# Substitutions in a minibinder against an invasion protein B-like protein

The target is an invasion protein B-like protein from Gammaproteobacteria. The binding site spans several strands and their neighboring loops, mixing nonpolar patches with charged side chains.

Target sequence: MTNVFRFSTVALVVAMFMGQAAPALAQSNGSNGADDVKITHYNDWEVRCPKSGPAQDDCEMTQLINGPDGNKPIMRVVMGYPPQIDTAAMIFILPLGTRLAPGVQLSIDGDQPRRFPFQICLEQGCRADFPIENDLLAKMKRGTKANVTIVGPKGDQIDLAISLSGFTDANSAIAK

The starting binder is a helical miniprotein of 75 residues: SNLMKEFFSKELREAIVEMLKETKEKYLEVKKTNPEEAEELRENGKFKAEYFGKYFAKGNEKLEKMIKELEEALA

Modelled complex:
């Protein structure tokens, strides 16, 4: 509960950055370019594109994933095309308290899992950043769900589901 | 903030260096008293060294050095 509330506060800050900054700055609407974004929905994916400035055309696609009880977000998923690599990259942001050594497991529609390590835990959560190589991208484009497995603070396995509904269209909108 | 711009940031890479140092130190400590648990830590350390070496270490001397130190400790 407390870790989910702390993650929800971090996710509220991330998920509400635009919204709360927008109401506090909506009276002005003159905030920086991060507050001035175009949002497009492709089924379960949300594409966010800065409207102007140096970050124009740096679009990202995102989902907020609820925990097993269905009422509290516990994972943020962000995908984009970082300039440092030739592929897409995906970022999982998970709650403080997640056990780090097991890493994150990812499977597409129950296929053979891939495992990725966490890089760091920051105030907003623990990050697992990974490139999306072509074979994984193709599976996500034709898949229904990406299943994510983590280990919780009590050593329990937690299974999360990322919808791939709208993935192909969202990716097409952001791909470089 | 755009999280993709933070990919490969100096701050993220420095944090990875510190995490790999902690991985090495924990393995060496546990190895002294619990070889079975240490073997799981050793395999996890090899996983991290391979992954971060492949995607994060190029052009970063601190990270390349830390990965080498971790690999040597796990050998």
């Amino acid at each position: 509960m407390t870790n989910v509330f702390r993650f929800s506060t971090v996710a509220l800050v991330v998920a509400m950055f635009m919204g709360q900054a927008a109401p506090a700055l909506a009276q002005s609407n003159g905030s920086n370019g991060a507050d001035d974004v175009k949002i497009t929905h492709y089924n379960d994916w949300e594409v966010r594109c800065p409207k102007s400035g140096p970050a124009q055309d740096d679009c990202e696609m995102t989902q907020l994933i609820n925990g097993p009880d269905g009422n509290k977000p516990i994972m943020r998923v962000v995908m984009g095309y970082p300039p440092q690599i030739d592929t897409a990259a995906m970022i999982f942001i998970l709650p403080l308290g997640t056990r780090l050594a097991p890493g994150v497991q990812l499977s597409i529609d129950g296929d053979q899992p891939r495992r990725f390590p966490f890089q760091i835990c920051l105030e907003q959560g623990c990050r697992a950043d990974f490139p999306i190589e072509n074979d994984l991208l193709a599976k996500m484009k034709r898949g229904t769900k990406a299943n994510v497995t983590i280990v919780g603070p009590k050593g329990d396995q937690i299974d999360l589901a990322i919808s791939l509904s709208g993935f192909t269209d969202a990716n097409s909108a952001i791909a470089k | 903030s755009n999280l993709m711009k933070e990919f490969f940031s100096k701050e993220l890479r420095e944090a990875i260096v510190e995490m790999l140092k902690e991985t090495k130190e924990k393995y060496l400590e546990v190895k002294k008293t619990n070889p079975e648990e240490a073997e799981e830590l050793r395999e996890n350390g090899k996983f991290k060294a391979e992954y971060f070496g492949k995607y994060f270490a190029k052009g970063n001397e601190k990270l390349e050095k830390m990965i080498k130190e971790l690999e040597e400790a796990l050998a």

All structures and substitution effects here are computed predictions, not measurements. Each design is made from, and compared with, the best one so far, called the parent.

## Leu3Glu and Ala15Asp

Q: Binder Leu3, in helix 1, touches target Val78 and hydrogen-bonds through its backbone to target Glu60. Binder Ala15, in helix 2, rests against target Ile120. What happens when they become glutamate and aspartate?

A: Computed binding goes down, and the binder cannot be placed reliably. Charges probably suit these nonpolar contacts poorly, though either substitution could be responsible.

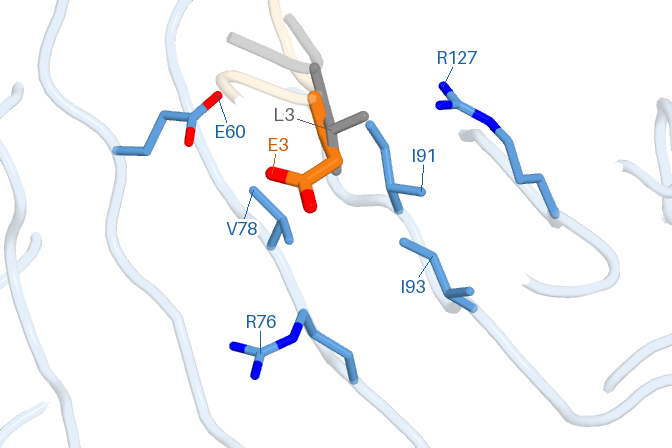
Leu3Glu near target Glu60 and Val78, with the old side chain gray, the new one orange and target residues blue. In every panel, a dashed line is a polar contact in that particular model; the text follows the consensus of the predictions, so the two can differ.

## Met4Tyr

Q: Binder Met4, in helix 1, nestles among target Glu60, Val78, Met79, Gly80, Pro82, Ala89 and Ile91. How does tyrosine fare here?

A: Predicted affinity decreases. The new contacts are uncertain, but a rigid ring may not fit a largely nonpolar pocket to which flexible methionine can adapt.

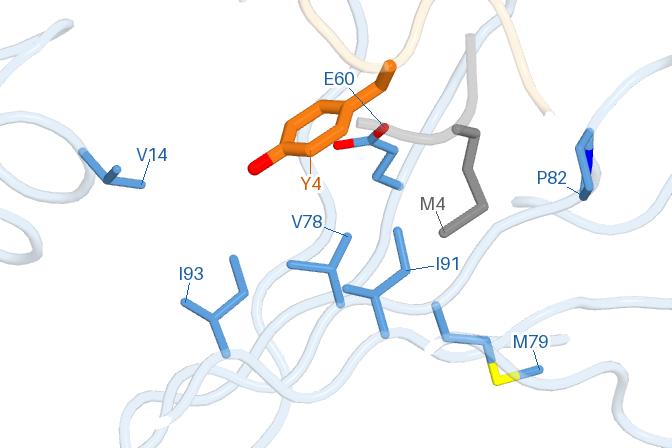
Met4Tyr overlaid on the parent's pose, with target Val78, Met79, Pro82 and Ile91.

## Leu3His and Met4Arg

Q: Binder Leu3 and Met4 both touch target Val78 and make backbone hydrogen bonds to target Glu60. What do histidine and arginine do in their places?

A: The design scores below the parent and yields no dependable binding geometry. Burying arginine's charge in the methionine's pocket is a plausible cost, but histidine's effect cannot be separated from it.

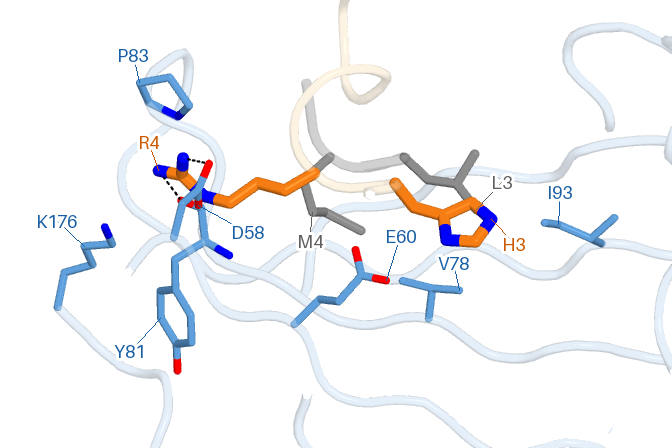
Leu3His and Met4Arg with target Asp58, Glu60 and Val78.

## Tyr55Arg

Q: Binder Tyr55, in helix 3, lies against target Pro131 and hydrogen-bonds to target Glu133. What follows from substituting arginine?

A: The substitution is expected to hurt, and the binder's placement becomes uncertain. Arginine could in principle pair with glutamate, but that apparently does not replace an aromatic ring resting on proline.

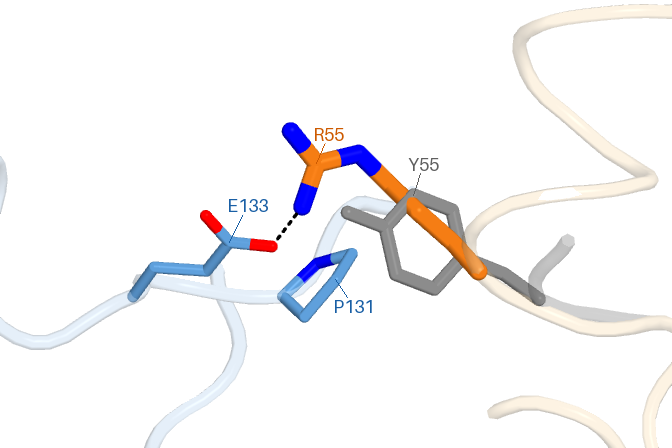
Tyr55Arg beside target Pro131 and Glu133.

## Phe52Ser

Q: Binder Phe52, in helix 3, contacts target Pro117 and Gln119. How does serine compare?

A: Computed binding goes down, leaving no trustworthy picture of the complex. Serine is probably too small and polar to cover the surface that the ring covers.

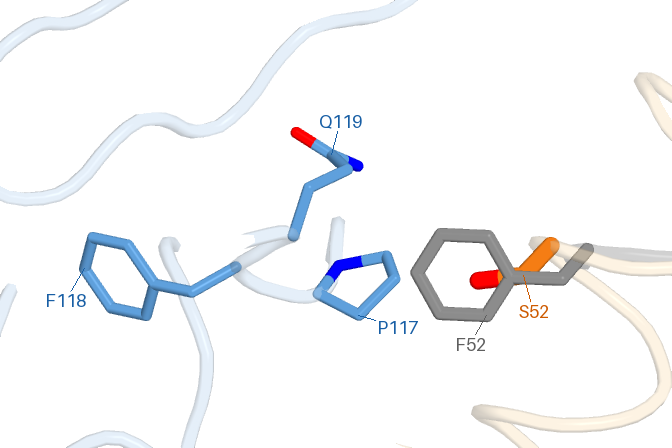
Phe52Ser overlaid on the parent's pose, with target Pro117, Phe118 and Gln119.

## Glu6Tyr

Q: Binder Glu6, in helix 1, forms a salt bridge with target Arg127. What happens with tyrosine instead?

A: Predicted affinity is about the same, and the parent stays. Tyr6 finds no stable partner. Binder Tyr51 also loses contact with target Phe130, and binder Lys54 loses its salt bridge to target Glu133. Both bridges seem dispensable here, perhaps because water competes for the charges.

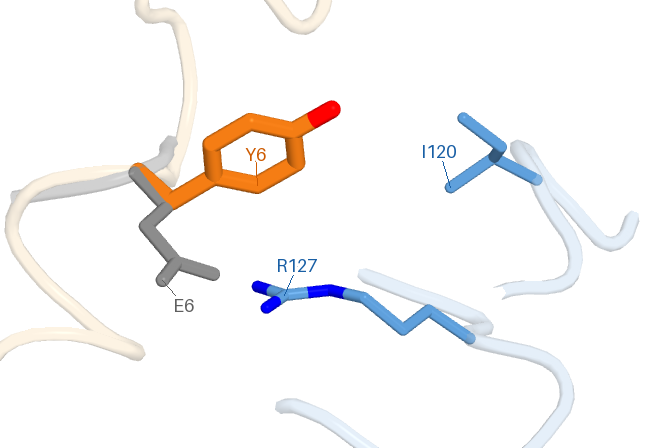
Glu6Tyr with target Ile120 and Arg127.

## Met19Leu

Q: Binder Met19, in helix 2, grazes target Phe118 and Gln119. What does leucine do here?

A: The design scores about level with the parent and is not kept. Leu19 makes the same glancing contacts, while binder Tyr55 gains packing against target Glu133. Position 19 is probably too peripheral for this conservative substitution to matter.

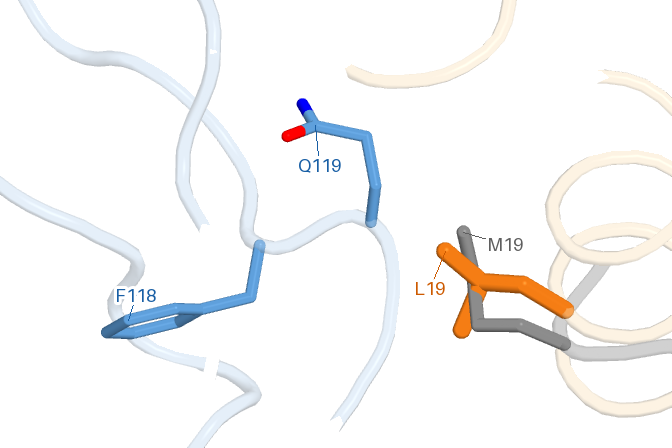
Met19Leu with target Phe118 and Gln119.

## Phe7Leu and Tyr51Phe

Q: Binder Phe7, in helix 1, touches target Pro82, Ile85, Ala89 and Asp129. Binder Tyr51, in helix 3, meets target Phe116, Pro117 and Phe130 and hydrogen-bonds to the Asp129 backbone. How do leucine at 7 and phenylalanine at 51 fare?

A: Predicted affinity increases greatly, and this design becomes the parent. Leu7 retains the Pro82 and Asp129 contacts, Phe51 keeps its nonpolar neighbors without the hydrogen bond, and binder Phe56 loses contact with target Gln119.

These losses do not explain the gain. A smaller residue at 7 may relieve crowding, or burying the hydroxyl at 51 may cost more than its bond repays, but neither substitution is tested alone.

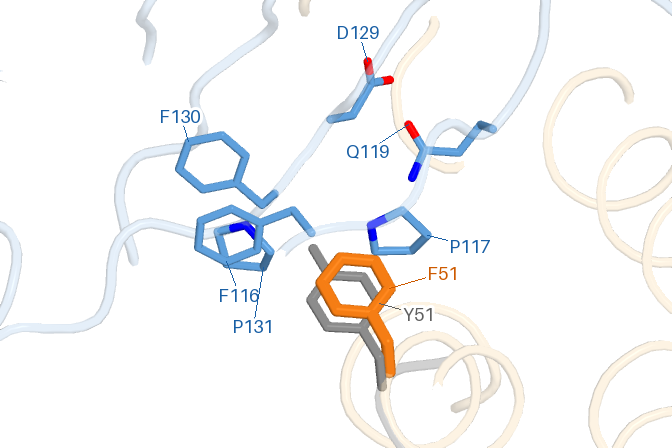
Tyr51Phe among target Phe116, Pro117, Asp129 and Phe130.

## Leu3His and Phe8Met

Q: Binder Leu3 touches target Val78, while binder Phe8, in the loop after helix 1, contacts target Pro82, Gln84 and Ile85. What comes of histidine at 3 and methionine at 8?

A: Together they are expected to hurt. His3 keeps leucine's contacts and adds packing and a hydrogen bond with target Glu60, but Met8 reaches only Gln84. Lost nonpolar contact at 8 may outweigh the new bond, although histidine could carry its own cost.

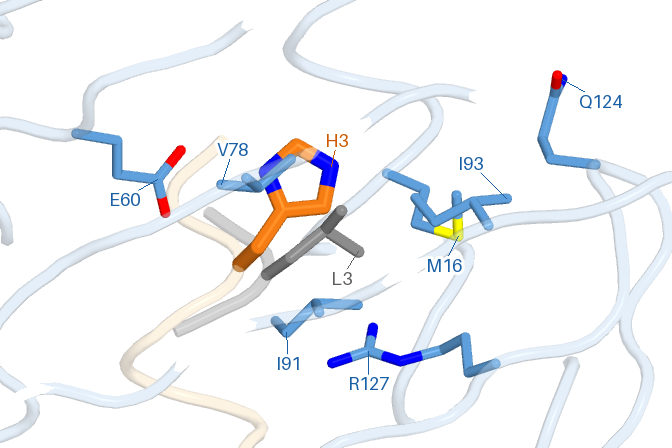
Leu3His with target Glu60, Val78 and Ile91.

## Phe8Lys and Tyr55Phe

Q: Binder Phe8 leans on the target loop containing Ile85, and binder Tyr55 engages target Pro131 and Glu133. What if they become lysine and phenylalanine?

A: Computed binding goes down sharply, with no reliable arrangement of the partners. Lysine brings charge to a mostly nonpolar contact, and phenylalanine lacks the hydroxyl that bonds to Glu133. Either or both may be to blame.

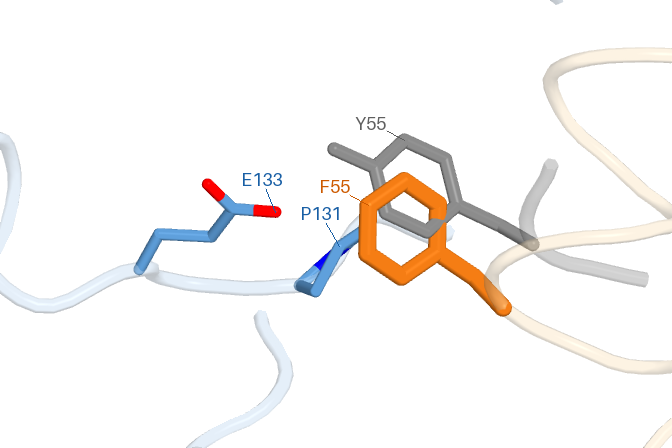
Tyr55Phe beside target Pro131 and Glu133.

## Leu12Arg

Q: In the current parent, binder Leu12, in helix 2, only brushes target Gln119, Ile120 and Asp129. How does arginine compare?

A: It scores above the parent and is carried forward. Arg12 forms a salt bridge with target Asp129, and binder Lys5 gains contact with target Pro83. The longer side chain's reach to the aspartate probably outweighs repulsion from nearby target Arg127.

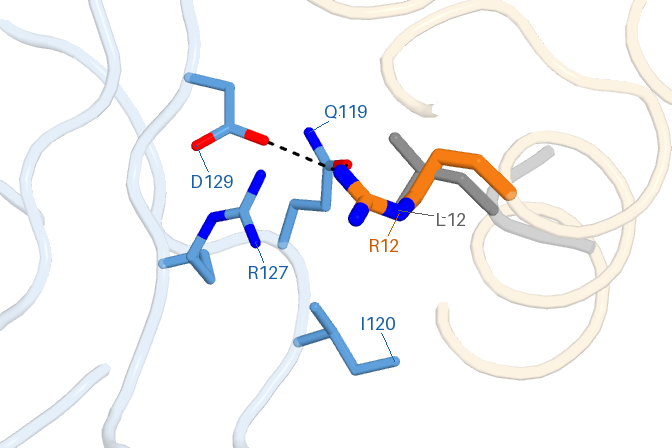
Leu12Arg with target Gln119, Ile120, Arg127 and Asp129.

## Asn44Ser and Lys54Arg

Q: In helix 3, binder Asn44 touches target Ala101 and hydrogen-bonds to its backbone, while binder Lys54 pairs with target Glu133. What do serine at 44 and arginine at 54 do?

A: Predicted affinity decreases greatly. Ser44 preserves the Ala101 interactions, Arg54 has no lasting target contact, and binder Phe8 gains contact with target Pro131. The lost salt bridge is a suspect, yet it also disappears in the Glu6Tyr design without penalty, so the contacts do not fully explain this drop.

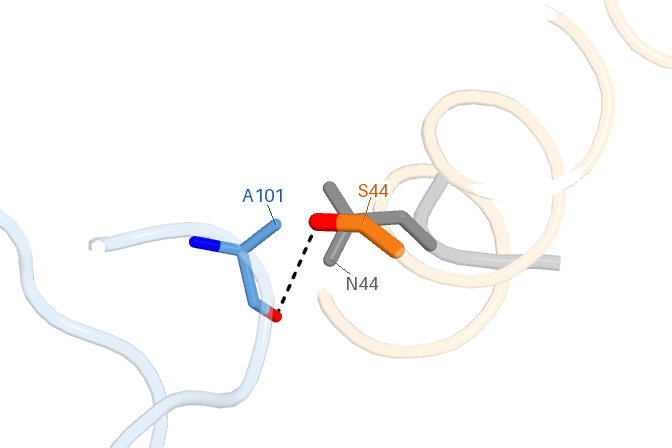
Asn44Ser beside target Ala101.

## Phe51Tyr and Tyr55Val

Q: Binder Phe51 sits against target Phe116, Pro117 and Phe130, and binder Tyr55 against target Pro131 and Glu133. What happens when 51 reverts to tyrosine and 55 becomes valine?

A: The design scores far below the parent. Tyr51 regains its bond to the target Asp129 backbone, Val55 touches only Pro131, and binder Ile16 loses target Gln119. Both the missing Glu133 interactions and the restored hydroxyl at 51 may contribute.

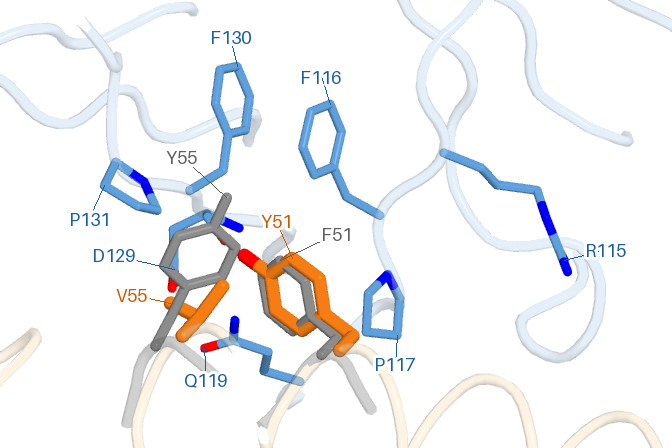
Phe51Tyr and Tyr55Val with target Phe116, Pro117, Asp129, Phe130 and Pro131.

## Phe52Gln

Q: Binder Phe52 still covers target Pro117 and Gln119. How does glutamine fare in its place?

A: Computed binding goes down steeply. Gln52 only skims those residues. Together with the serine result, this suggests that the position needs a broad nonpolar face.

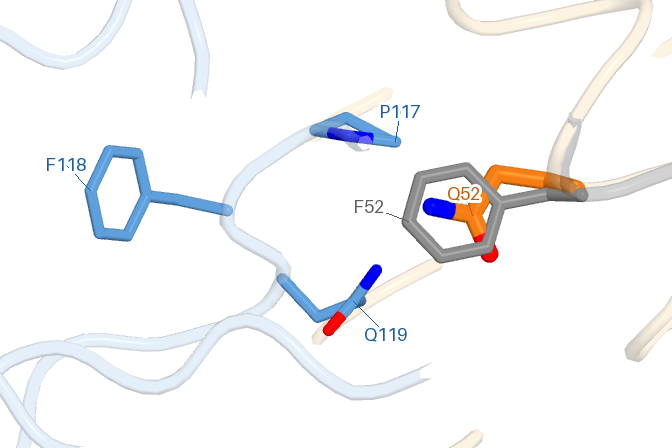
Phe52Gln with target Pro117, Phe118 and Gln119.

## Glu6Leu and Tyr55Asn

Q: Binder Glu6 now makes only light contact with target Arg127, while binder Tyr55 spans target Pro131 and Glu133. What follows from leucine at 6 and asparagine at 55?

A: The pair is expected to hurt badly. Leu6 has no consistent partner, Asn55 keeps only Pro131, and binder Leu3 loses target Val78. Since position 6 tolerates tyrosine in an earlier design, the shortened side chain at 55 is the likelier cause.

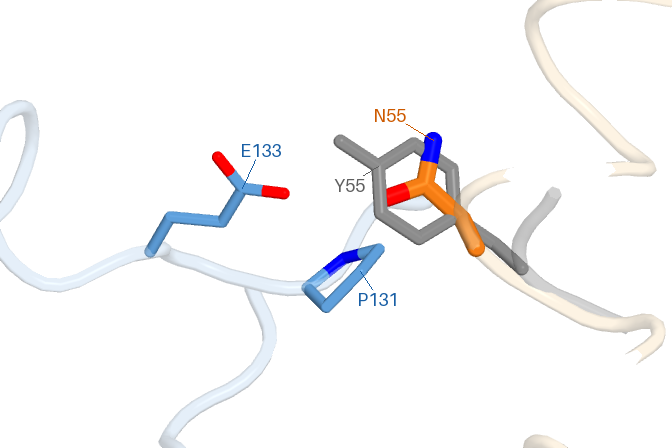
Tyr55Asn beside target Pro131 and Glu133.

## Tyr55Glu

Q: Binder Tyr55 offers its ring to target Pro131 and its hydroxyl to target Glu133. What is the effect of glutamate here?

A: Predicted affinity decreases sharply. Glu55 still touches Pro131 but sets a negative charge near Glu133. Binder Leu3 and Ile16 also lose target Val78 and Gln119, respectively. Repulsion probably contributes, but arginine also scores below tyrosine here, so losing the ring and hydroxyl is the more general explanation.

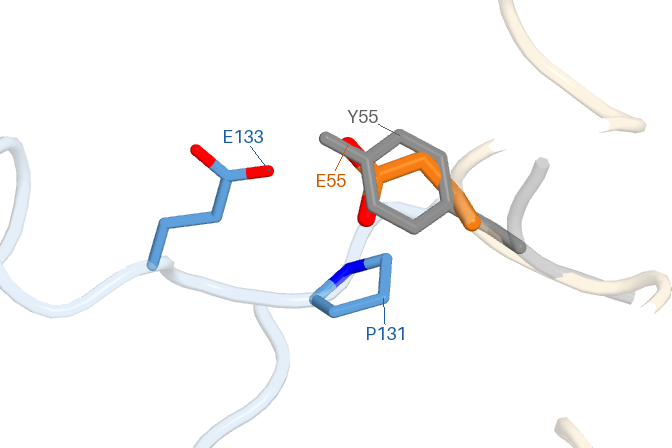
Tyr55Glu beside target Pro131 and Glu133.

## Lys5Tyr

Q: Binder Lys5, in helix 1, forms a salt bridge with target Asp58 and touches target Pro83. It also hydrogen-bonds to the target Pro54 backbone and, through its own backbone, to target Gln84. How does tyrosine compare?

A: Computed binding goes up, and the substitution is kept. Tyr5 lies against target Ala55 and Pro83 and hydrogen-bonds to Asp58. Binder Asn2 and Phe56 regain contact with target Glu60 and Gln119, respectively. The ring probably covers more nonpolar surface while its hydroxyl still satisfies the aspartate.

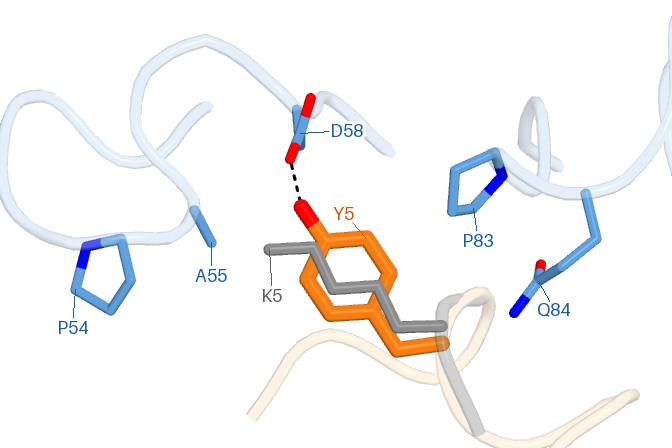
Lys5Tyr with target Pro54, Ala55, Asp58, Pro83 and Gln84.

## Lys5Tyr, Phe7Leu, Leu12Arg and Tyr51Phe together

The best design carries these four substitutions, scores far above the start and has a confidently predicted interface.

Final sequence: SNLMYELFSKERREAIVEMLKETKEKYLEVKKTNPEEAEELRENGKFKAEFFGKYFAKGNEKLEKMIKELEEALA

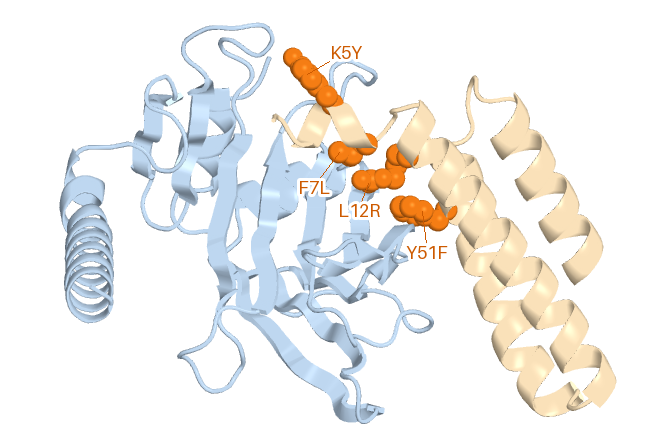
The final complex, with the target pale blue, the binder pale orange and the substituted side chains as orange spheres.

## What this target wants from a binder

Around binder helix 1, the predictions favor nonpolar side chains: Leu3 and flexible Met4 against target Val78 and Ile91, and Phe8 against target Pro82 and Ile85. Of these binder positions, only 4 is tested alone. Leu7 and Phe51 are favored as a pair, even at the price of a hydrogen bond.

On binder helix 3, they favor aromatic rings, with Phe51 and Phe52 around target Pro117 and Tyr55 on target Pro131. Tyrosine appears to suit places where a target proline lies near an acidic residue, as at binder positions 5 and 55. At binder position 12, they favor a long, positive side chain that reaches target Asp129.

Binder positions 6 and 19 tolerate the single substitutions tried. The predictions argue against tyrosine at 4, polar replacements for Phe52, giving up Tyr55 and combining Ser44 with Arg54. They also suggest avoiding charges on the nonpolar patches.